# Designing a minibinder for glycosyl transferase family A

Target, glycosyl transferase family A from Cyanophyceae: MPKVTVVIPAYNAMQFLPETVESVLAQTFSDLELLIVNDGSSDNIVQWANNITDERVKLISQENQGVSAARNTGIMQSNGEYLAFLDADDLWKPTKLEKQILRFEEYPEAGLVYTWTHLVDTFAKPINRVLASRLEGNVWKQILVANMIGNGSSAMVRRSCFQTVGLFDPELSGAADRDMWIRIAVHYPFAVVKEPLTLWRQHTNSMSKKRQEMVKDLRRTIDKNFQSVSFDLLYLQNRSYSYMNLYQAWNSIDEGNIEEAIYFRQQAYRNYPQICLTNNYIRLSLAILLIRFFGTNGYDGMRSLTRFLRWQFLNLVR

Starting binder: SFFFFSFLSRDDMLEFIEEIYKEADTGGSYSAEAVEQLDELKEKLEKGNANEKPARFLLFFFLFFD

In silico complex, binder last:
Amino acid sequence: MPKVTVVIPAYNAMQFLPETVESVLAQTFSDLELLIVNDGSSDNIVQWANNITDERVKLISQENQGVSAARNTGIMQSNGEYLAFLDADDLWKPTKLEKQILRFEEYPEAGLVYTWTHLVDTFAKPINRVLASRLEGNVWKQILVANMIGNGSSAMVRRSCFQTVGLFDPELSGAADRDMWIRIAVHYPFAVVKEPLTLWRQHTNSMSKKRQEMVKDLRRTIDKNFQSVSFDLLYLQNRSYSYMNLYQAWNSIDEGNIEEAIYFRQQAYRNYPQICLTNNYIRLSLAILLIRFFGTNGYDGMRSLTRFLRWQFLNLVR
Amino acid sequence: SFFFFSFLSRDDMLEFIEEIYKEADTGGSYSAEAVEQLDELKEKLEKGNANEKPARFLLFFFLFFD
Repeated sequence: MPKVTVVIPAYNAMQFLPETVESVLAQTFSDLELLIVNDGSSDNIVQWANNITDERVKLISQENQGVSAARNTGIMQSNGEYLAFLDADDLWKPTKLEKQILRFEEYPEAGLVYTWTHLVDTFAKPINRVLASRLEGNVWKQILVANMIGNGSSAMVRRSCFQTVGLFDPELSGAADRDMWIRIAVHYPFAVVKEPLTLWRQHTNSMSKKRQEMVKDLRRTIDKNFQSVSFDLLYLQNRSYSYMNLYQAWNSIDEGNIEEAIYFRQQAYRNYPQICLTNNYIRLSLAILLIRFFGTNGYDGMRSLTRFLRWQFLNLVR
Repeated sequence: SFFFFSFLSRDDMLEFIEEIYKEADTGGSYSAEAVEQLDELKEKLEKGNANEKPARFLLFFFLFFD
């Protein structure tokens, strides 16, 4: 019986899937099974998978039913004590699984261990953004308001959690992971490996139908999660919308769409005006201003200068 | 502006660092360099004999750019 089951839901993912699978097979933690769940793809995934010689790999094919259904198939076919989920276009550093298992050993009560995440471009080169939350323990209220984990490829989950909270919601897609993490957080503490061992690939799809569908799905997930929240906590729902919009504004900056960034910043303020006092909102506002006056290259140049100056001052703190 | 930061005590700076860390809890992000720099600054300040003036300058930059 493997210690870990890795589940990769795949739908027309052959552009990235071979690299994603290689990052699993190259893990320093070798006691794993890899379940690739082919969710009705029309590419050559079946032919490609037949050529994989590593005996830990299994392809499971089903009719297209969405990412939640594919993840659920992986859970139901799994034999591991722990489940780790990896989207078909993301990557793991070599020590990710090893360090997550060690963290579970240090914190046996934990139901979920996540890692920090480095955002990368389509060529897996760093975009120079790290999601580095340090939250551990009872994180339910915090994750209800904002997804500190970031994406679906970071978490390793103890199998028994799924007996307690059930499976992924088949009616959710892009934010189905957040919904699951919130349900687990009601019952189990979380822990973190404070290293960016998850690489979250960013695609150039701003202004696309796909971006709009993702925002709709995030909002549906927030609405669902607040249906069962006590009346005295419902005020957090608008705060949750605000952080969602603030995050989307930064994605718009990354994609070079300043008008969209202005729109999302405005929505974040409308949802929760106090967000304008946060350092994140202030930095976003300055980024928008600098890009308008100096362009993206000028903004990037000022960022580089600021990082250099911070090193100089840090050396003087001695 | 910088006048605000020029009077921060060591304890004030440590509290500010914790507020920066908490932005990641709500989906905020910083560069890998910034996370490393902040961790190192915190360690130096906790030891209690750090040069505080350059620390205030460093934290001022976390308000504006990463």

All structures and outcomes below are computed predictions, plausible but untested by experiment.

## 1. E23D

Binder E23 touches target N279 and N280 and forms a salt bridge with R283. Any binding benefit from E23D?

Result: No predicted benefit or harm, so the starting binder remains the working design. The shorter D23 loses the bridge but keeps a hydrogen bond to target N280's backbone, suggesting the bridge is dispensable.

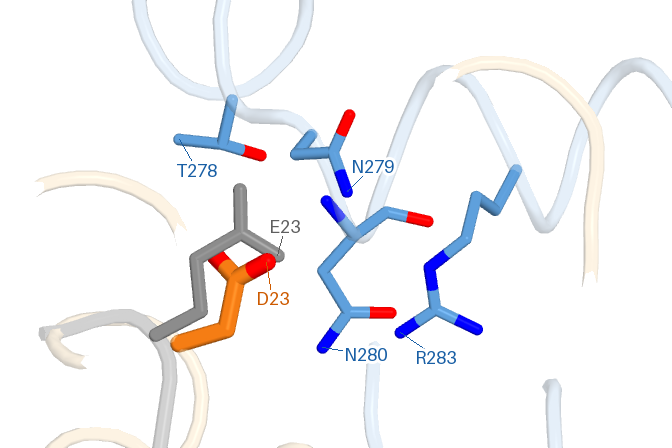
E23D near target N279, N280 and R283, with the old side chain gray, the new one orange and target residues blue. The close-ups each come from a single predicted structure, whose polar contacts are dashed; the text follows the consensus of the predictions, so the two can differ.

## 2. F65P

In the binder's final loop, F65 contacts target L286, L290, M302 and T306. What's the verdict on F65P?

Result: Favourable: predicted binding improves, and F65P enters the working design. P65 sits against target L286, A287 and Y299. Its compact ring may suit this hydrophobic patch while stiffening the loop.

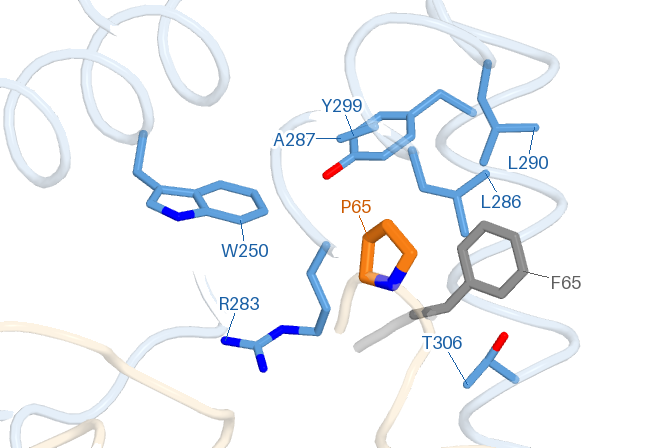
F65P among target L286, A287, L290 and Y299.

## 3. F16Y, E23D and L58A

In binder helix 2, F16 grazes target N279 and E23 pairs with R283. Binder L58, in helix 4, meets target R310 and L314. Would you expect these mutations to destabilise the complex?

Result: No, stability likely stays about the same, and none is kept. Y16 hydrogen-bonds to target N279, D23 loses its salt bridge, and A58 touches target F313 and L314. Gains and losses may cancel.

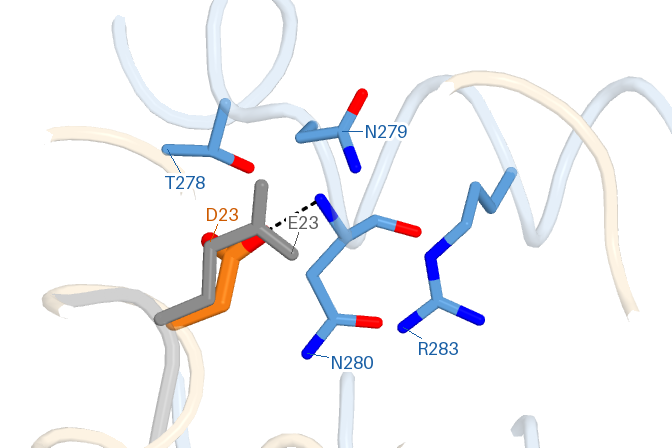
E23D beside target N279, N280 and R283.

## 4. E23D

With binder P65 in place, E23 hydrogen-bonds to target N279 and pairs with R283. Does E23D alone gain or lose affinity?

Result: Neither; predicted affinity is essentially unchanged, and E23 stays. D23 bonds to target N280's backbone instead, apparently an even trade.

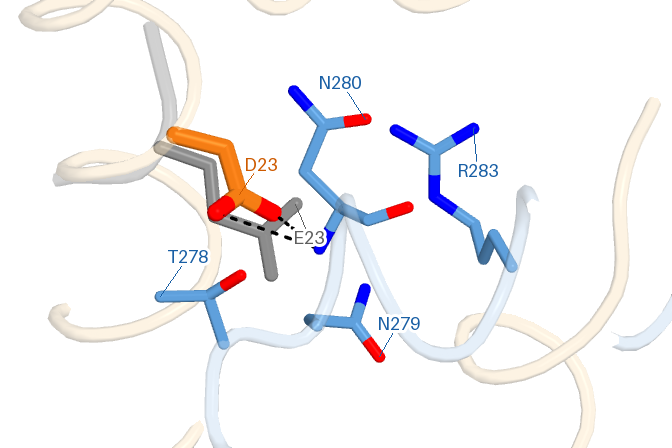
E23D with target T278, N279, N280 and R283.

## 5. F16L, S29G and L58V

Binder F16 brushes target N279, binder loop residue S29 hydrogen-bonds to target R129, and binder L58 touches target R310 and L314. Any binding benefit from these mutations?

Result: None predicted, and no harm; the working design stands. L16 has no lasting contact, G29 loses the hydrogen bond, and V58 meets target F313 and L314. New contacts from binder helix 3 may compensate.

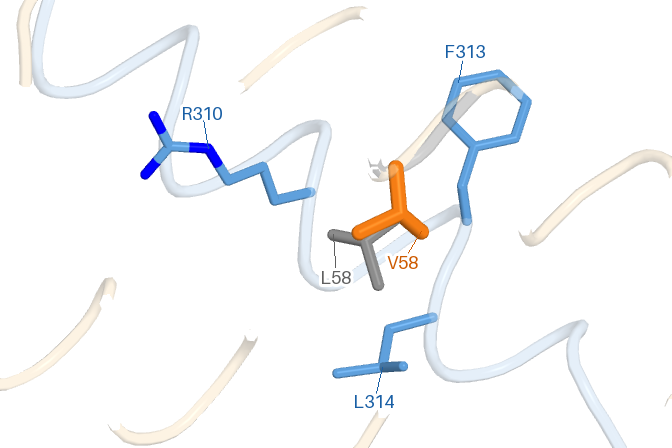
L58V beside target R310, F313 and L314.

## 6. Q37E

In binder helix 3, Q37 hydrogen-bonds to target R310 and rests against L314. What's the verdict on Q37E?

Result: Neutral. Modelled binding is about the same, and Q37 stays. E37 forms a salt bridge with target R310, but stripping water from the new charge may offset the attraction.

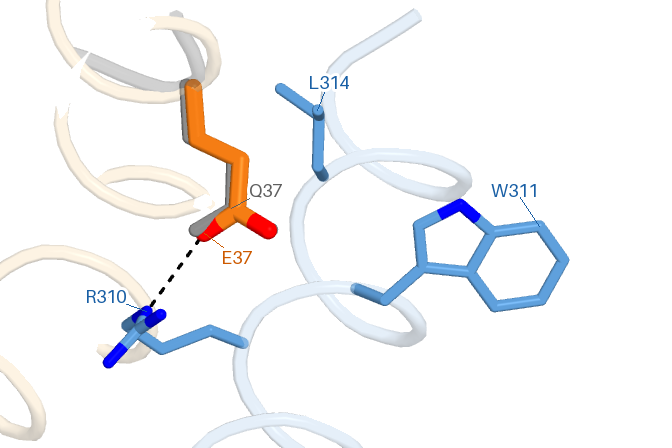
Q37E near target R310, W311 and L314.

## 7. E23D, T26N and S29E

Binder E23 pairs with target R283, binder T26 in helix 2 touches target A146 and Y243, and binder S29 hydrogen-bonds to target R129. Would you expect these mutations to destabilise the complex?

Result: No, the complex is likely stabilised, and all three join the working design. N26 adds a hydrogen bond to target Y243. E29 forms a salt bridge with target R129, lies against L131 and bonds through its backbone to R283. Since E23D alone is neutral, these new contacts probably matter, though no single mutation can take the credit.

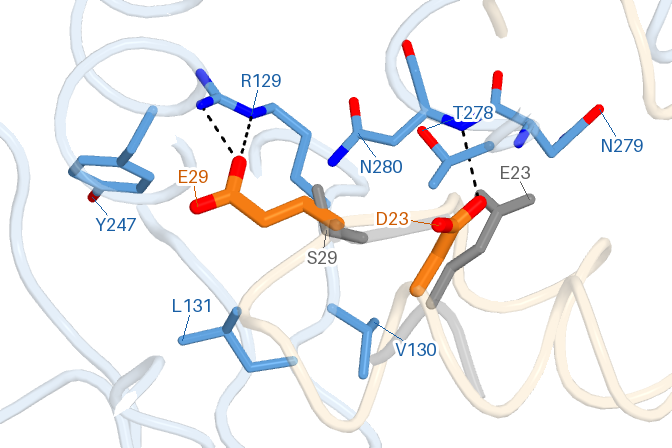
E23D and S29E with target R129, L131, N279 and N280.

## 8. K44R

Binder K44, in helix 3, lies against target R318. Does the K44R variant gain or lose affinity?

Result: Neither; computed affinity holds level, and K44 stays. R44 still puts a positive charge beside target R318, which probably leaves the local chemistry much as before.

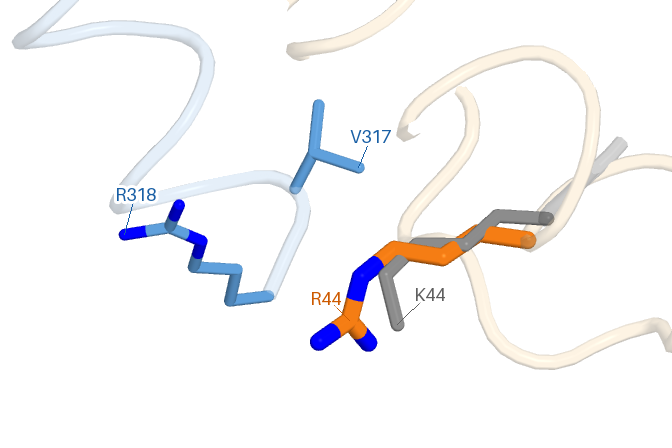
K44R beside target V317 and R318.

## 9. P54G

Binder P54, in helix 4, rests on target L316 and V317. Any binding benefit from P54G?

Result: Neither benefit nor harm is predicted, so P54 remains. Glycine only skims these residues, suggesting that close packing here contributes little.

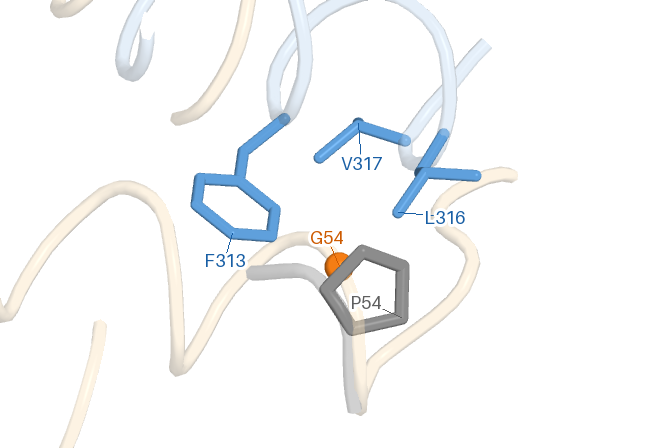
P54G near target F313, L316 and V317.

## 10. A32L

Binder A32, in helix 3, hydrogen-bonds through its backbone to target N128. What's the verdict on A32L?

Result: Neutral, with similar predicted binding; A32 stays. Leucine reaches target H118, V130 and P196 but loses the backbone bond, perhaps cancelling the extra hydrophobic contact.

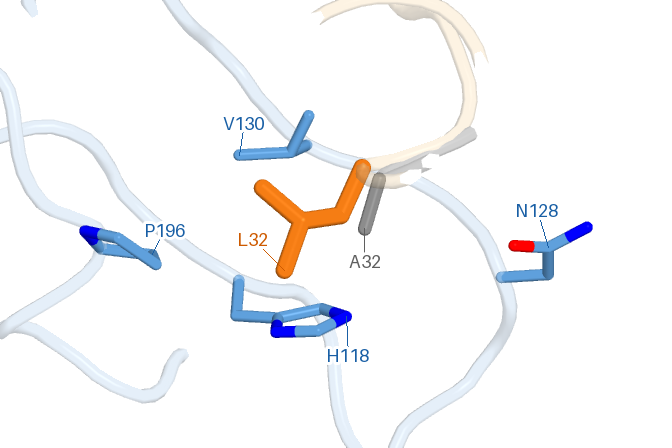
A32L among target H118, N128, V130 and P196.

## 11. G27F, P54M and P65V

Binder loop residue G27 grazes target L131, N147 and Y247. Binder P54 meets target L316 and V317, while binder P65 meets target L286, A287 and Y299. Would you expect these mutations to destabilise the complex?

Result: Yes, the complex is likely destabilised, and the variant is dropped. Every new side chain makes more contact: F27 reaches target G150 and W200, M54 adds target F313, and V65 adds target L290, M302 and R303. These contacts do not explain the decline. Replacing glycine and prolines may disfavour the bound backbone shape, but no mutation can be singled out.

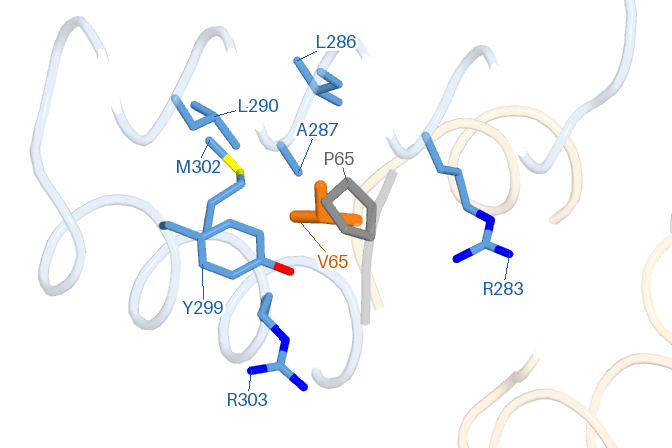
P65V among target L286, A287, L290, Y299 and M302.

## 12. S31G, Q37E and D66N

Binder loop residue S31 brushes target N128, V130 and R310, and binder Q37 hydrogen-bonds to that arginine. The binder's terminal D66 forms a salt bridge with it. Does this variant gain or lose affinity?

Result: It loses predicted affinity and is discarded. E37 gains a bridge to target R310, uncharged N66 gives one up, and G31 makes little contact. Q37E is neutral in variant 6, so the lost terminal charge or a floppier loop is the likelier cause.

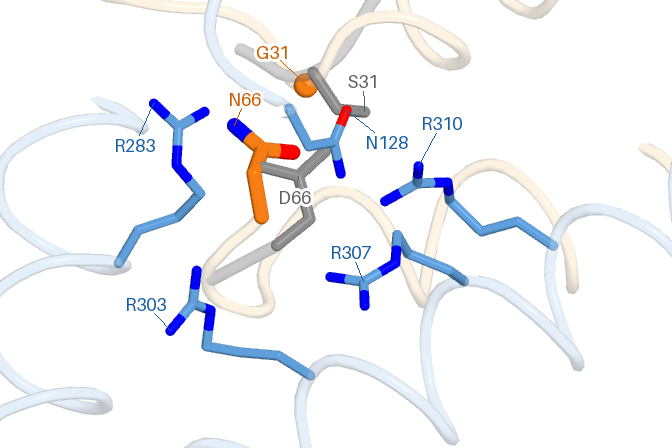
D66N and S31G with target N128, R303, R307 and R310.

## 13. Q37E

Binder Q37 now touches target W311 as well as R310 and L314. Any binding benefit from Q37E alone?

Result: No predicted benefit, no harm; Q37 remains. E37 again pairs with target R310 but loses touch with W311. This supports the inference that Q37E by itself does not account for variant 12's decline.

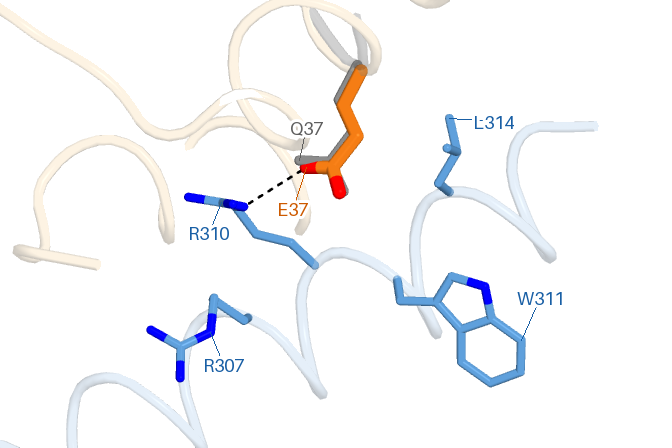
Q37E beside target R307, R310, W311 and L314.

## 14. F61L

Binder F61, in helix 4, nestles against target L309, R310 and F313. What's the verdict on F61L?

Result: Neutral. Expected binding hardly changes, and F61 stays. Leucine keeps the same partners, so an aromatic ring seems unnecessary here.

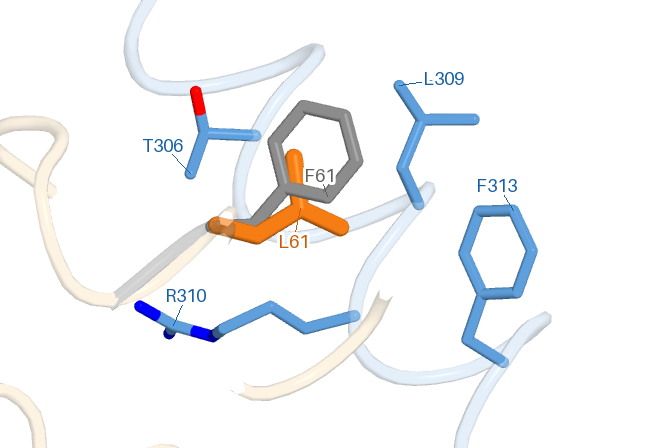
F61L against target L309, R310 and F313.

## 15. Y21F

Binder Y21, in helix 2, leans on target R134. Would you expect Y21F to destabilise the complex?

Result: No, stability likely stays about the same, and Y21 is retained. Phenylalanine preserves the contact, suggesting the hydroxyl adds little.

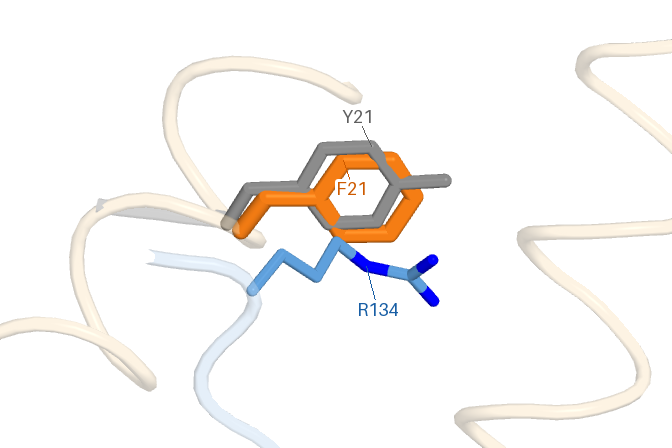
Y21F next to target R134.

## 16. L63R

Binder L63, in helix 4, lightly contacts target N279, I282, R283 and L286. Does the L63R variant gain or lose affinity?

Result: It loses a great deal of predicted affinity and is rejected. The binder shifts position, R63 finds no steady partner, and binder helix 3 loses contacts with target R310 and W311. A long, positive side chain probably fits poorly between hydrophobic residues and target R283.

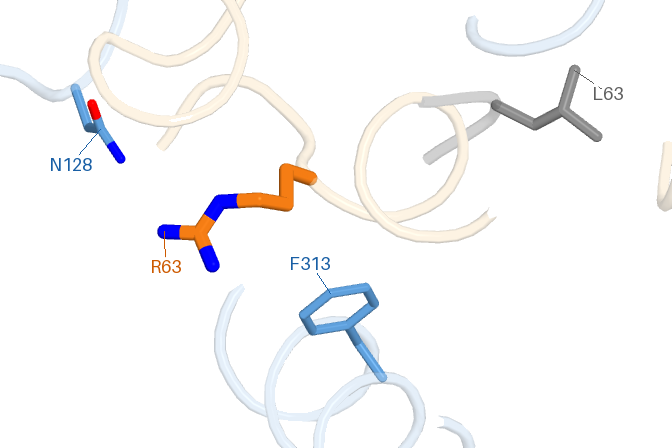
L63R with target N128 and F313, the old binder overlaid on the new pose.

## The best design

Variant 7, carrying E23D, T26N, S29E and F65P, is the best overall. It is predicted to bind far better than the starting binder, with a confidently modelled interface.

Final binder: SFFFFSFLSRDDMLEFIEEIYKDADNGGEYSAEAVEQLDELKEKLEKGNANEKPARFLLFFFLFPD

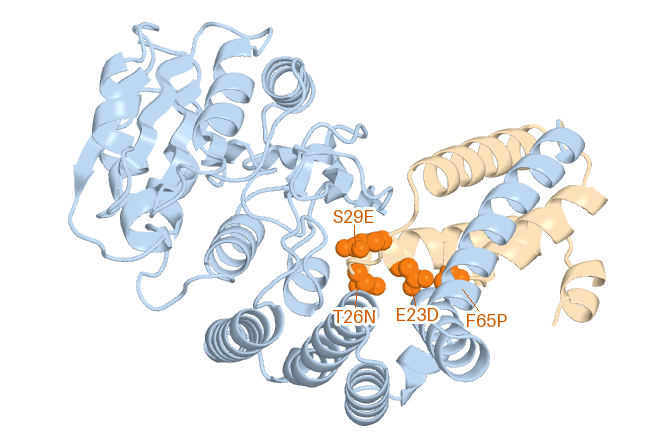
The final complex, with the target pale blue, the binder pale orange and side chains that differ from the start as orange spheres.

## What this target wants

The predictions favour a compact proline at binder position 65, against target L286, A287 and Y299. They also favour a hydrogen-bonding side chain at 26 near target Y243 and an acidic one at 29 near target R129, tested only together and alongside E23D.

Hydrophobic binder residues F57, L58 and F61 cover the target helix around F313 and L314, with leucine serving equally well at 61. Binder D39, E40 and D66 supply negative charges for target R134, R318 and R310, respectively. Extra bulk at binder position 32 or a charge at 37 brings no predicted gain.

Above all, the predictions disfavour arginine at binder position 63. They also argue against combining G27F, P54M and P65V, or S31G, Q37E and D66N, so the safer choice is to preserve the binder's loop glycine, loop proline and terminal aspartate.